# Exploring a minibinder for cobaltochelatase

The target is cobaltochelatase, with this sequence: MTDANADDLTPNLPEVVAEIRALFERYEKALVEKDVDVLDATFWNSPYTIRYAMNEMGYGFEAIHQHRVNRKPGTRHKGEPRRVEILTLGRRFATVNYEYHVRDSDLIGRQSQSWVNFPDVGWKVVAAHVSTTNGQPVW

The starting binder has this sequence: PPEPLSPELQAKYRVLLEAAIKDFALNVADGDASDAPFDVAKALAPEQLAQFLRENPQYRKYFSSKFLDKVRADWAAGKRLELPQ

Every structure and effect described here comes from a computed prediction of the interface, not from a measurement.

## 1. Ala29Gly

Is Ala29Gly likely to make the binder stickier toward the target? Yes, likely stickier, and this variant becomes the working design.

In a binder loop, Ala29 rests against target Val130. Glycine gives up that contact, and its backbone hydrogen-bonds to target Tyr100. Removing the methyl group may let the loop settle more comfortably, and nearby contacts do shift: binder Phe24 reaches target His77, while binder Leu26 trades target Glu56 for Asn55.

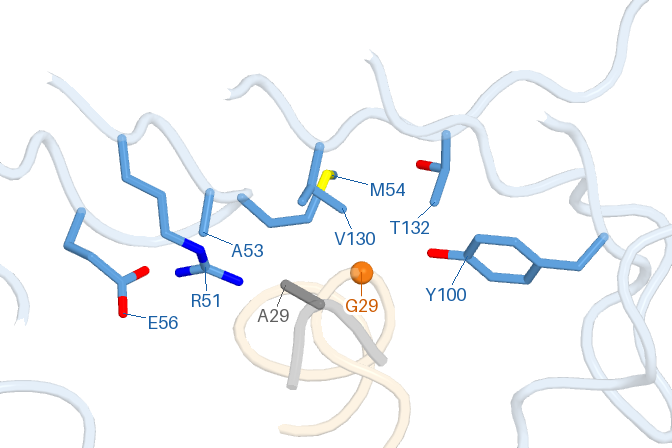
Ala29Gly, with the old side chain in gray, the new residue in orange, and target residues including Tyr100 and Val130 in blue. Here and below, any dashes link polar atoms that lie close in one sampled model; the description keeps to bonds found in a majority of the models.

## 2. Phe63Leu

Is Phe63Leu expected to increase the binder's affinity? No; a large decrease is expected, so phenylalanine stays.

This loop residue only grazes target Asp104, Ser105 and Asp106, and leucine still brushes both aspartates. Such faint contacts do not explain the loss. The ring may instead support the binder's own shape.

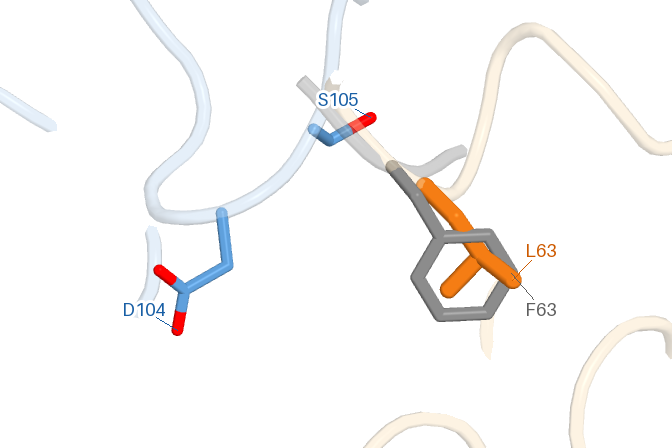
Phe63Leu beside target Asp104 and Ser105.

## 3. Ser64Gly

Is the Ser64Gly variant predicted to bind more tightly or more loosely than the working design? Far more loosely.

In its loop, binder Ser64 hydrogen-bonds to the backbone of target Asp104 through both its backbone and its hydroxyl, and lies against target Ser105. With glycine, the binder cannot be placed reliably. Losing the hydroxyl and loosening the loop could both contribute.

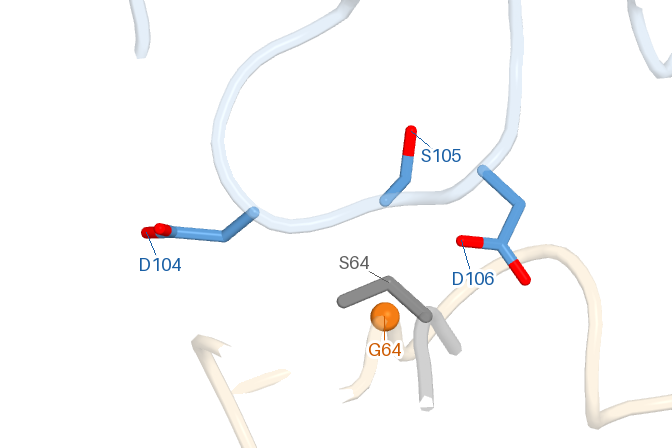
Ser64Gly with target Asp104, Ser105 and Asp106.

## 4. Ser64Gln

Is Ser64Gln likely to harm binding? Yes, likely severely.

Glutamine can form hydrogen bonds, but its polar group sits farther from the backbone than serine's. No dependable arrangement of the complex emerges, which suggests that polarity alone cannot reproduce serine's close fit to target Asp104.

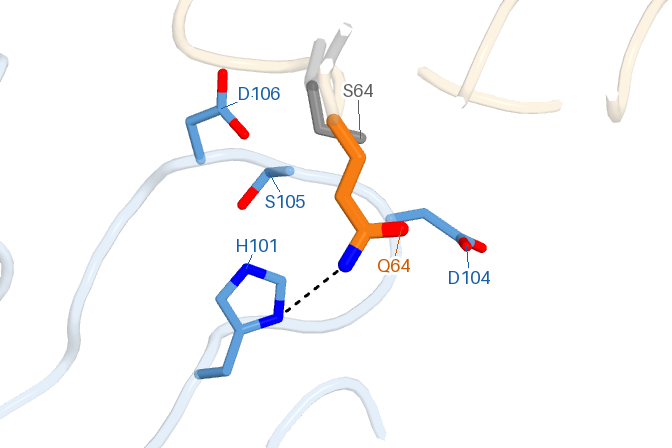
Ser64Gln near target His101, Asp104, Ser105 and Asp106.

## 5. Asp30Glu

Is Asp30Glu likely to make the binder stickier? No, likely less sticky, and aspartate is kept.

Binder loop residue Asp30 forms a salt bridge with target Arg51 and a hydrogen bond with target His67, close to the like-charged target Glu56. Glutamate keeps both bonds, adds a bridge to target Arg68 and leans on target Leu31 and Arg71. However, binder Phe24 loses target His77, and binder Gly29 loses target Tyr100. The longer acid may gain its partners by displacing its neighbors.

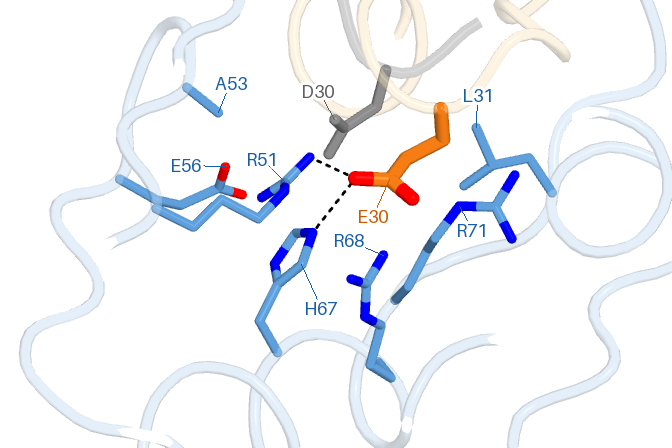
Asp30Glu among target Leu31, Arg51, His67, Arg68 and Arg71.

## 6. Phe67Gln

Is Phe67Gln expected to raise affinity? No; a steep drop is expected.

From a binder helix, Phe67 presses against target Asp104. The glutamine variant has no trustworthy modelled placement, so its contacts are unknown. A flexible amide probably cannot supply the broad surface of the ring, whether for meeting the target or bracing the binder.

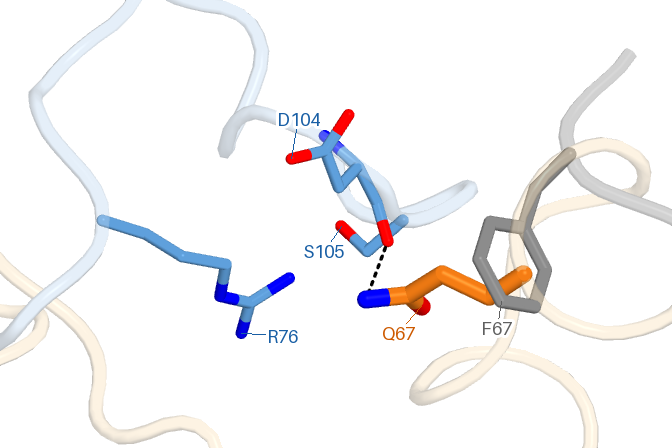
Phe67Gln with target Arg76, Asp104 and Ser105.

## 7. Lys61Gln

Is the Lys61Gln variant predicted to bind more tightly or more loosely? Neither; it should bind about as well, and the working design keeps lysine.

At this helical position, both residues hydrogen-bond through their backbone to target Ser105 and Asp106 and lie along target Leu107 and Asn134. None of this requires a positive charge, which plausibly explains the tolerance.

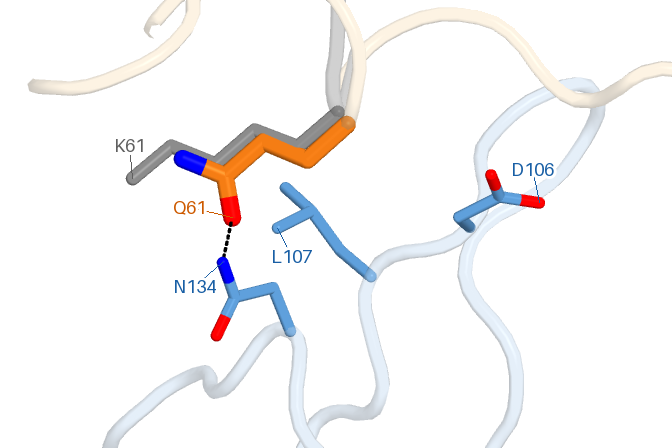
Lys61Gln alongside target Asp106, Leu107 and Asn134.

## 8. Tyr62Asn

Is Tyr62Asn likely to be harmful to binding? Yes, likely harmful, so tyrosine remains.

The backbone of this helical residue still bonds to target Ser105, but the short, polar asparagine loses the ring's contact with target Leu107. That lost hydrophobic packing is a reasonable explanation, although contacts also rearrange elsewhere, with binder Leu26 leaving target Asn55.

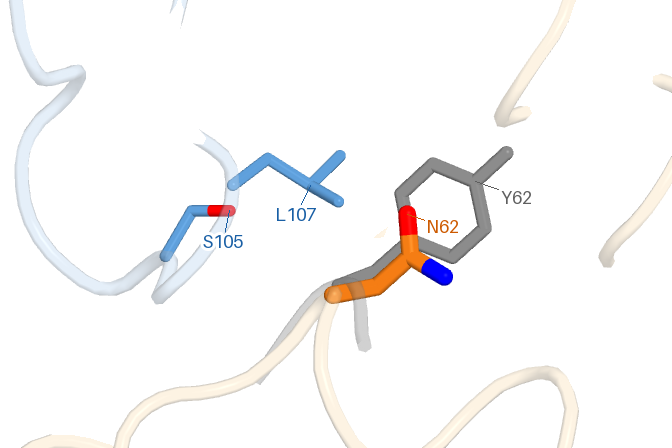
Tyr62Asn next to target Ser105 and Leu107.

## 9. Ser64Lys

Is Ser64Lys likely to make the binder stickier? No, likely much less sticky.

A positive charge might seem suited to target Asp104 and Asp106, but serine's hydrogen bonds go to the target's backbone, not to its acidic groups. Lysine yields no convincing bound arrangement, perhaps because its long chain cannot make those short-range bonds.

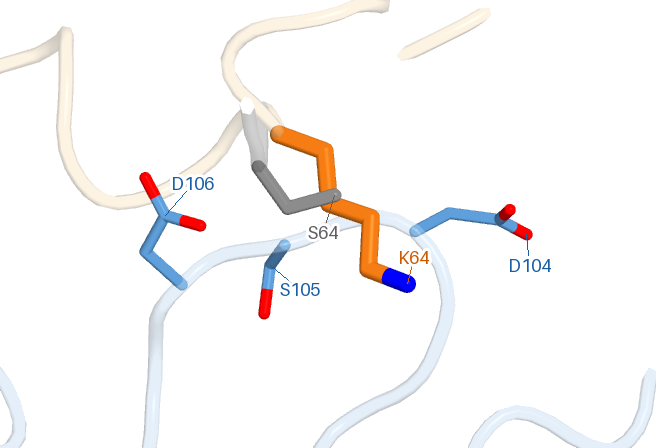
Ser64Lys beside target Asp104, Ser105 and Asp106.

## 10. Gly29Met

Is Gly29Met expected to increase affinity? No; a decrease is expected, and glycine stays.

Methionine exchanges the backbone hydrogen bond to target Tyr100 for packing against target Met54, Tyr100, Gly109, Val130 and Thr132. Meanwhile binder Asp32 pulls away from target Gly74, Thr75 and Arg76 and pairs with target Arg71. Since glycine also outperforms alanine, a side chain here may cost more in loop geometry than it returns in packing.

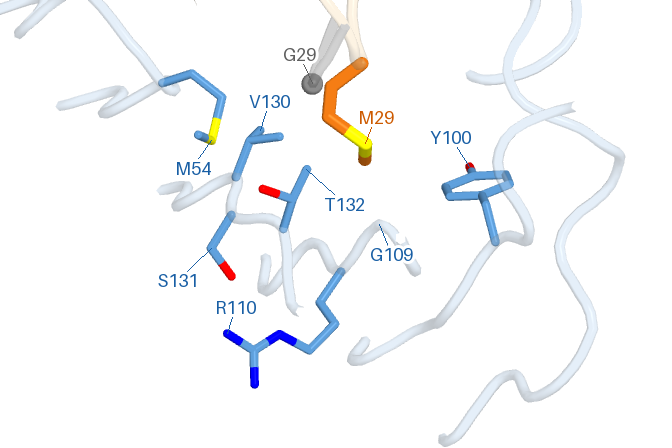
Gly29Met among target Met54, Tyr100, Val130 and Thr132.

## 11. Phe24Ala

Is the Phe24Ala variant predicted to hold the target more tightly or more loosely? Much more loosely.

Phe24 extends from the binder's first helix to meet target His77 and Val102. Trimming it to a methyl group leaves the binder's position uncertain. The aromatic ring probably acts as an anchor, covering a surface that alanine is too small to span.

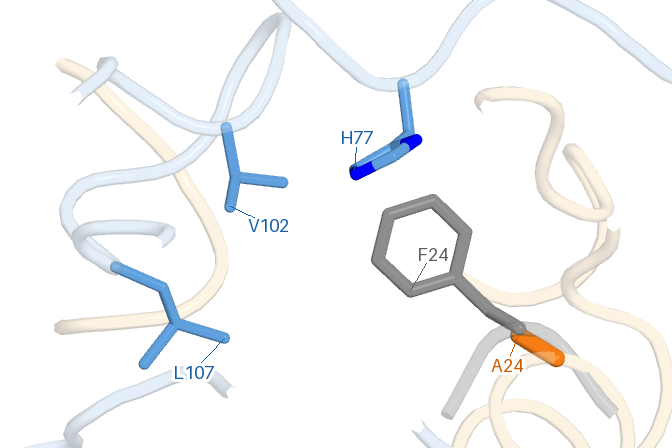
Phe24Ala with target His77, Val102 and Leu107.

## 12. Ser64Glu

Is Ser64Glu likely to hurt binding? Yes, likely a great deal.

Serine's bonds to target Asp104 give way to a complex too uncertain to interpret. Repulsion from the target's aspartates could contribute, but glycine, glutamine and lysine also fare badly. The simpler inference is that this site needs serine's small size and hydroxyl together, and the working design retains it.

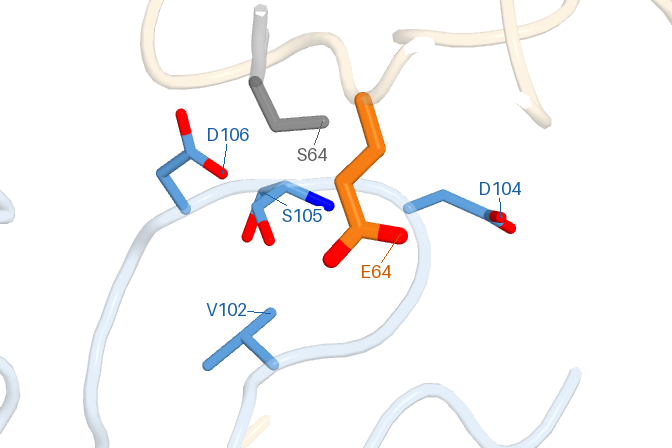
Ser64Glu near target Val102, Asp104, Ser105 and Asp106.

## 13. Asp32Glu

Is Asp32Glu likely to make the binder stickier? No, likely less sticky.

Both acids at this loop position form a salt bridge with target Lys34 and sit against target Gly74, Thr75 and Arg76. Glutamate even adds a hydrogen bond to the Gly74 backbone, though binder Gly29 loses its bond to target Tyr100. These modest changes do not clearly account for the decline.

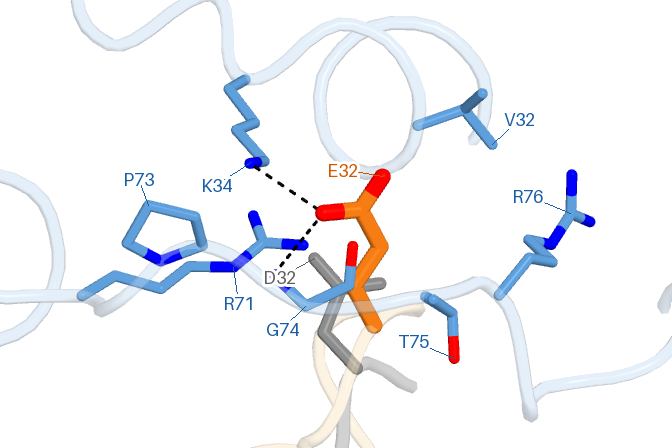
Asp32Glu with target Lys34, Gly74, Thr75 and Arg76.

## 14. Asp32Tyr

Is Asp32Tyr expected to increase affinity? No; essentially no change is expected, so aspartate stays.

Tyrosine gives up the salt bridge but lies against target Lys34 and Arg71 and hydrogen-bonds to the backbone of target Leu31. The new contacts may offset the old ones. Negative charge seems optional here, and a drastic replacement can fare better than a conservative one such as glutamate.

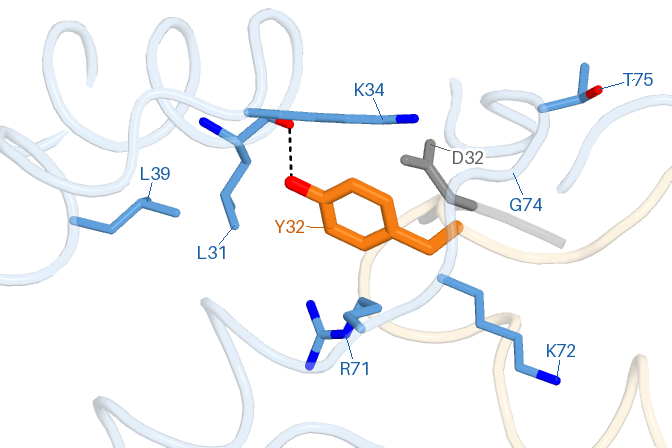
Asp32Tyr beside target Leu31, Lys34 and Arg71.

## 15. Val28Leu

Is the Val28Leu variant predicted to bind more tightly or more loosely? More tightly, and the replacement joins Ala29Gly in the working design.

In the binder loop, valine touches target Val102, while the longer leucine also reaches target Met54, plausibly filling this hydrophobic patch better. Binder Asp30 gains salt bridges to target Arg68 and Arg71, which may help too. The bond from binder Gly29 to target Tyr100 disappears, so it is apparently dispensable.

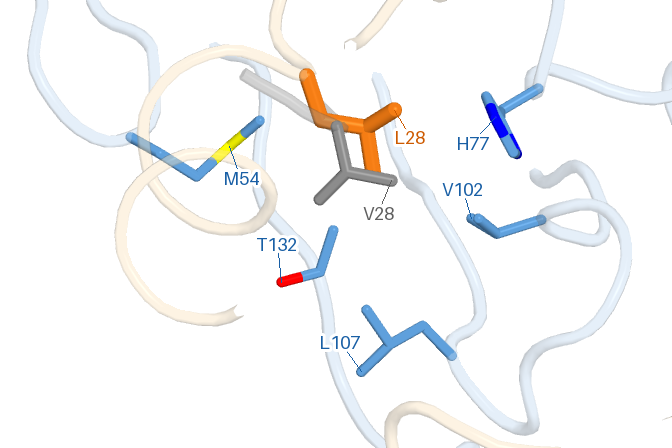
Val28Leu among target Met54, His77 and Val102.

## 16. Phe67Glu

Is Phe67Glu likely to be harmful to binding? Yes, likely very harmful, and phenylalanine is retained.

An acid replaces the ring that rests on target Asp104, and no reliable complex is predicted. Like charges may repel, but neutral glutamine is also very damaging, so loss of the ring is the more probable shared cause.

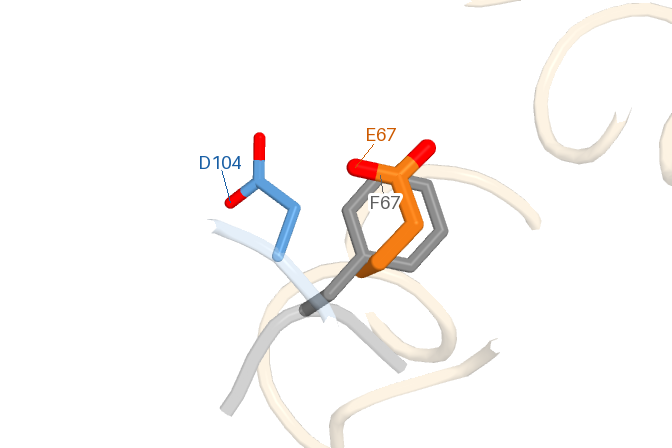
Phe67Glu next to target Asp104.

## 17. Phe63Trp

Is Phe63Trp likely to make the binder stickier? No, likely far less sticky, so it is not adopted.

Like phenylalanine, tryptophan only skims target Asp104, Ser105 and Asp106, leaving the loss unexplained locally. Elsewhere, binder Asp30 and Asp32 lose contacts with target Arg76, and binder Leu26 leaves target Asn55. With both smaller leucine and larger tryptophan disfavored, phenylalanine may fit a particular space within the binder.

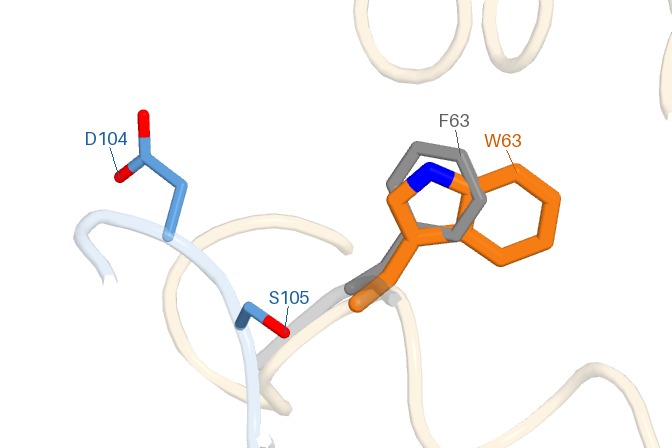
Phe63Trp with target Asp104 and Ser105.

## What the target wants from a binder

The best design carries Ala29Gly and Val28Leu and is predicted to bind far better than the starting one. Its sequence is: PPEPLSPELQAKYRVLLEAAIKDFALNLGDGDASDAPFDVAKALAPEQLAQFLRENPQYRKYFSSKFLDKVRADWAAGKRLELPQ

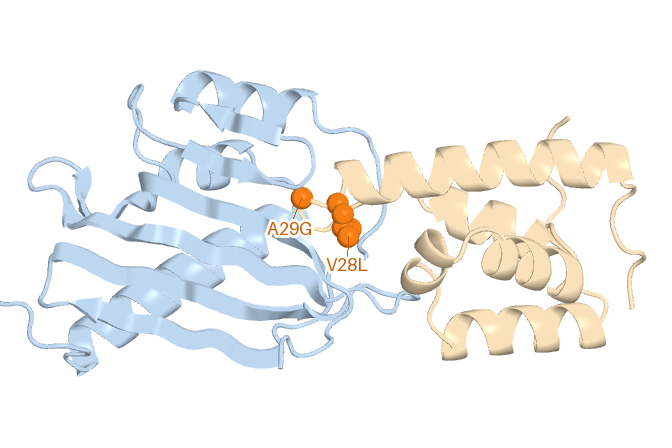
The final complex, with the target in pale blue, the binder in pale orange, and the replacements Val28Leu and Ala29Gly as orange spheres.

The predictions favor a binder that grips with two stretches of its chain. In the first, aromatic Phe24 covers target His77 and Val102, and hydrophobic Leu28 spans target Met54 and Val102. Glycine is preferred to alanine or methionine at binder position 29. At position 30, the short aspartate is favored among target Arg51, His67, Arg68 and Arg71.

The second stretch follows the target loop from Asp104 to Leu107. Here the predictions favor the small hydroxyl of binder Ser64 for bonding to the target backbone, together with the binder's aromatic Tyr62, Phe63 and Phe67, even though Phe63 hardly meets the target.

There is some latitude at binder position 61, which accepts glutamine, and at 32, which accepts tyrosine. The predictions argue against replacing Ser64, removing or resizing those aromatic rings, and lengthening the acid at 30 or 32, even when a replacement offers extra contacts.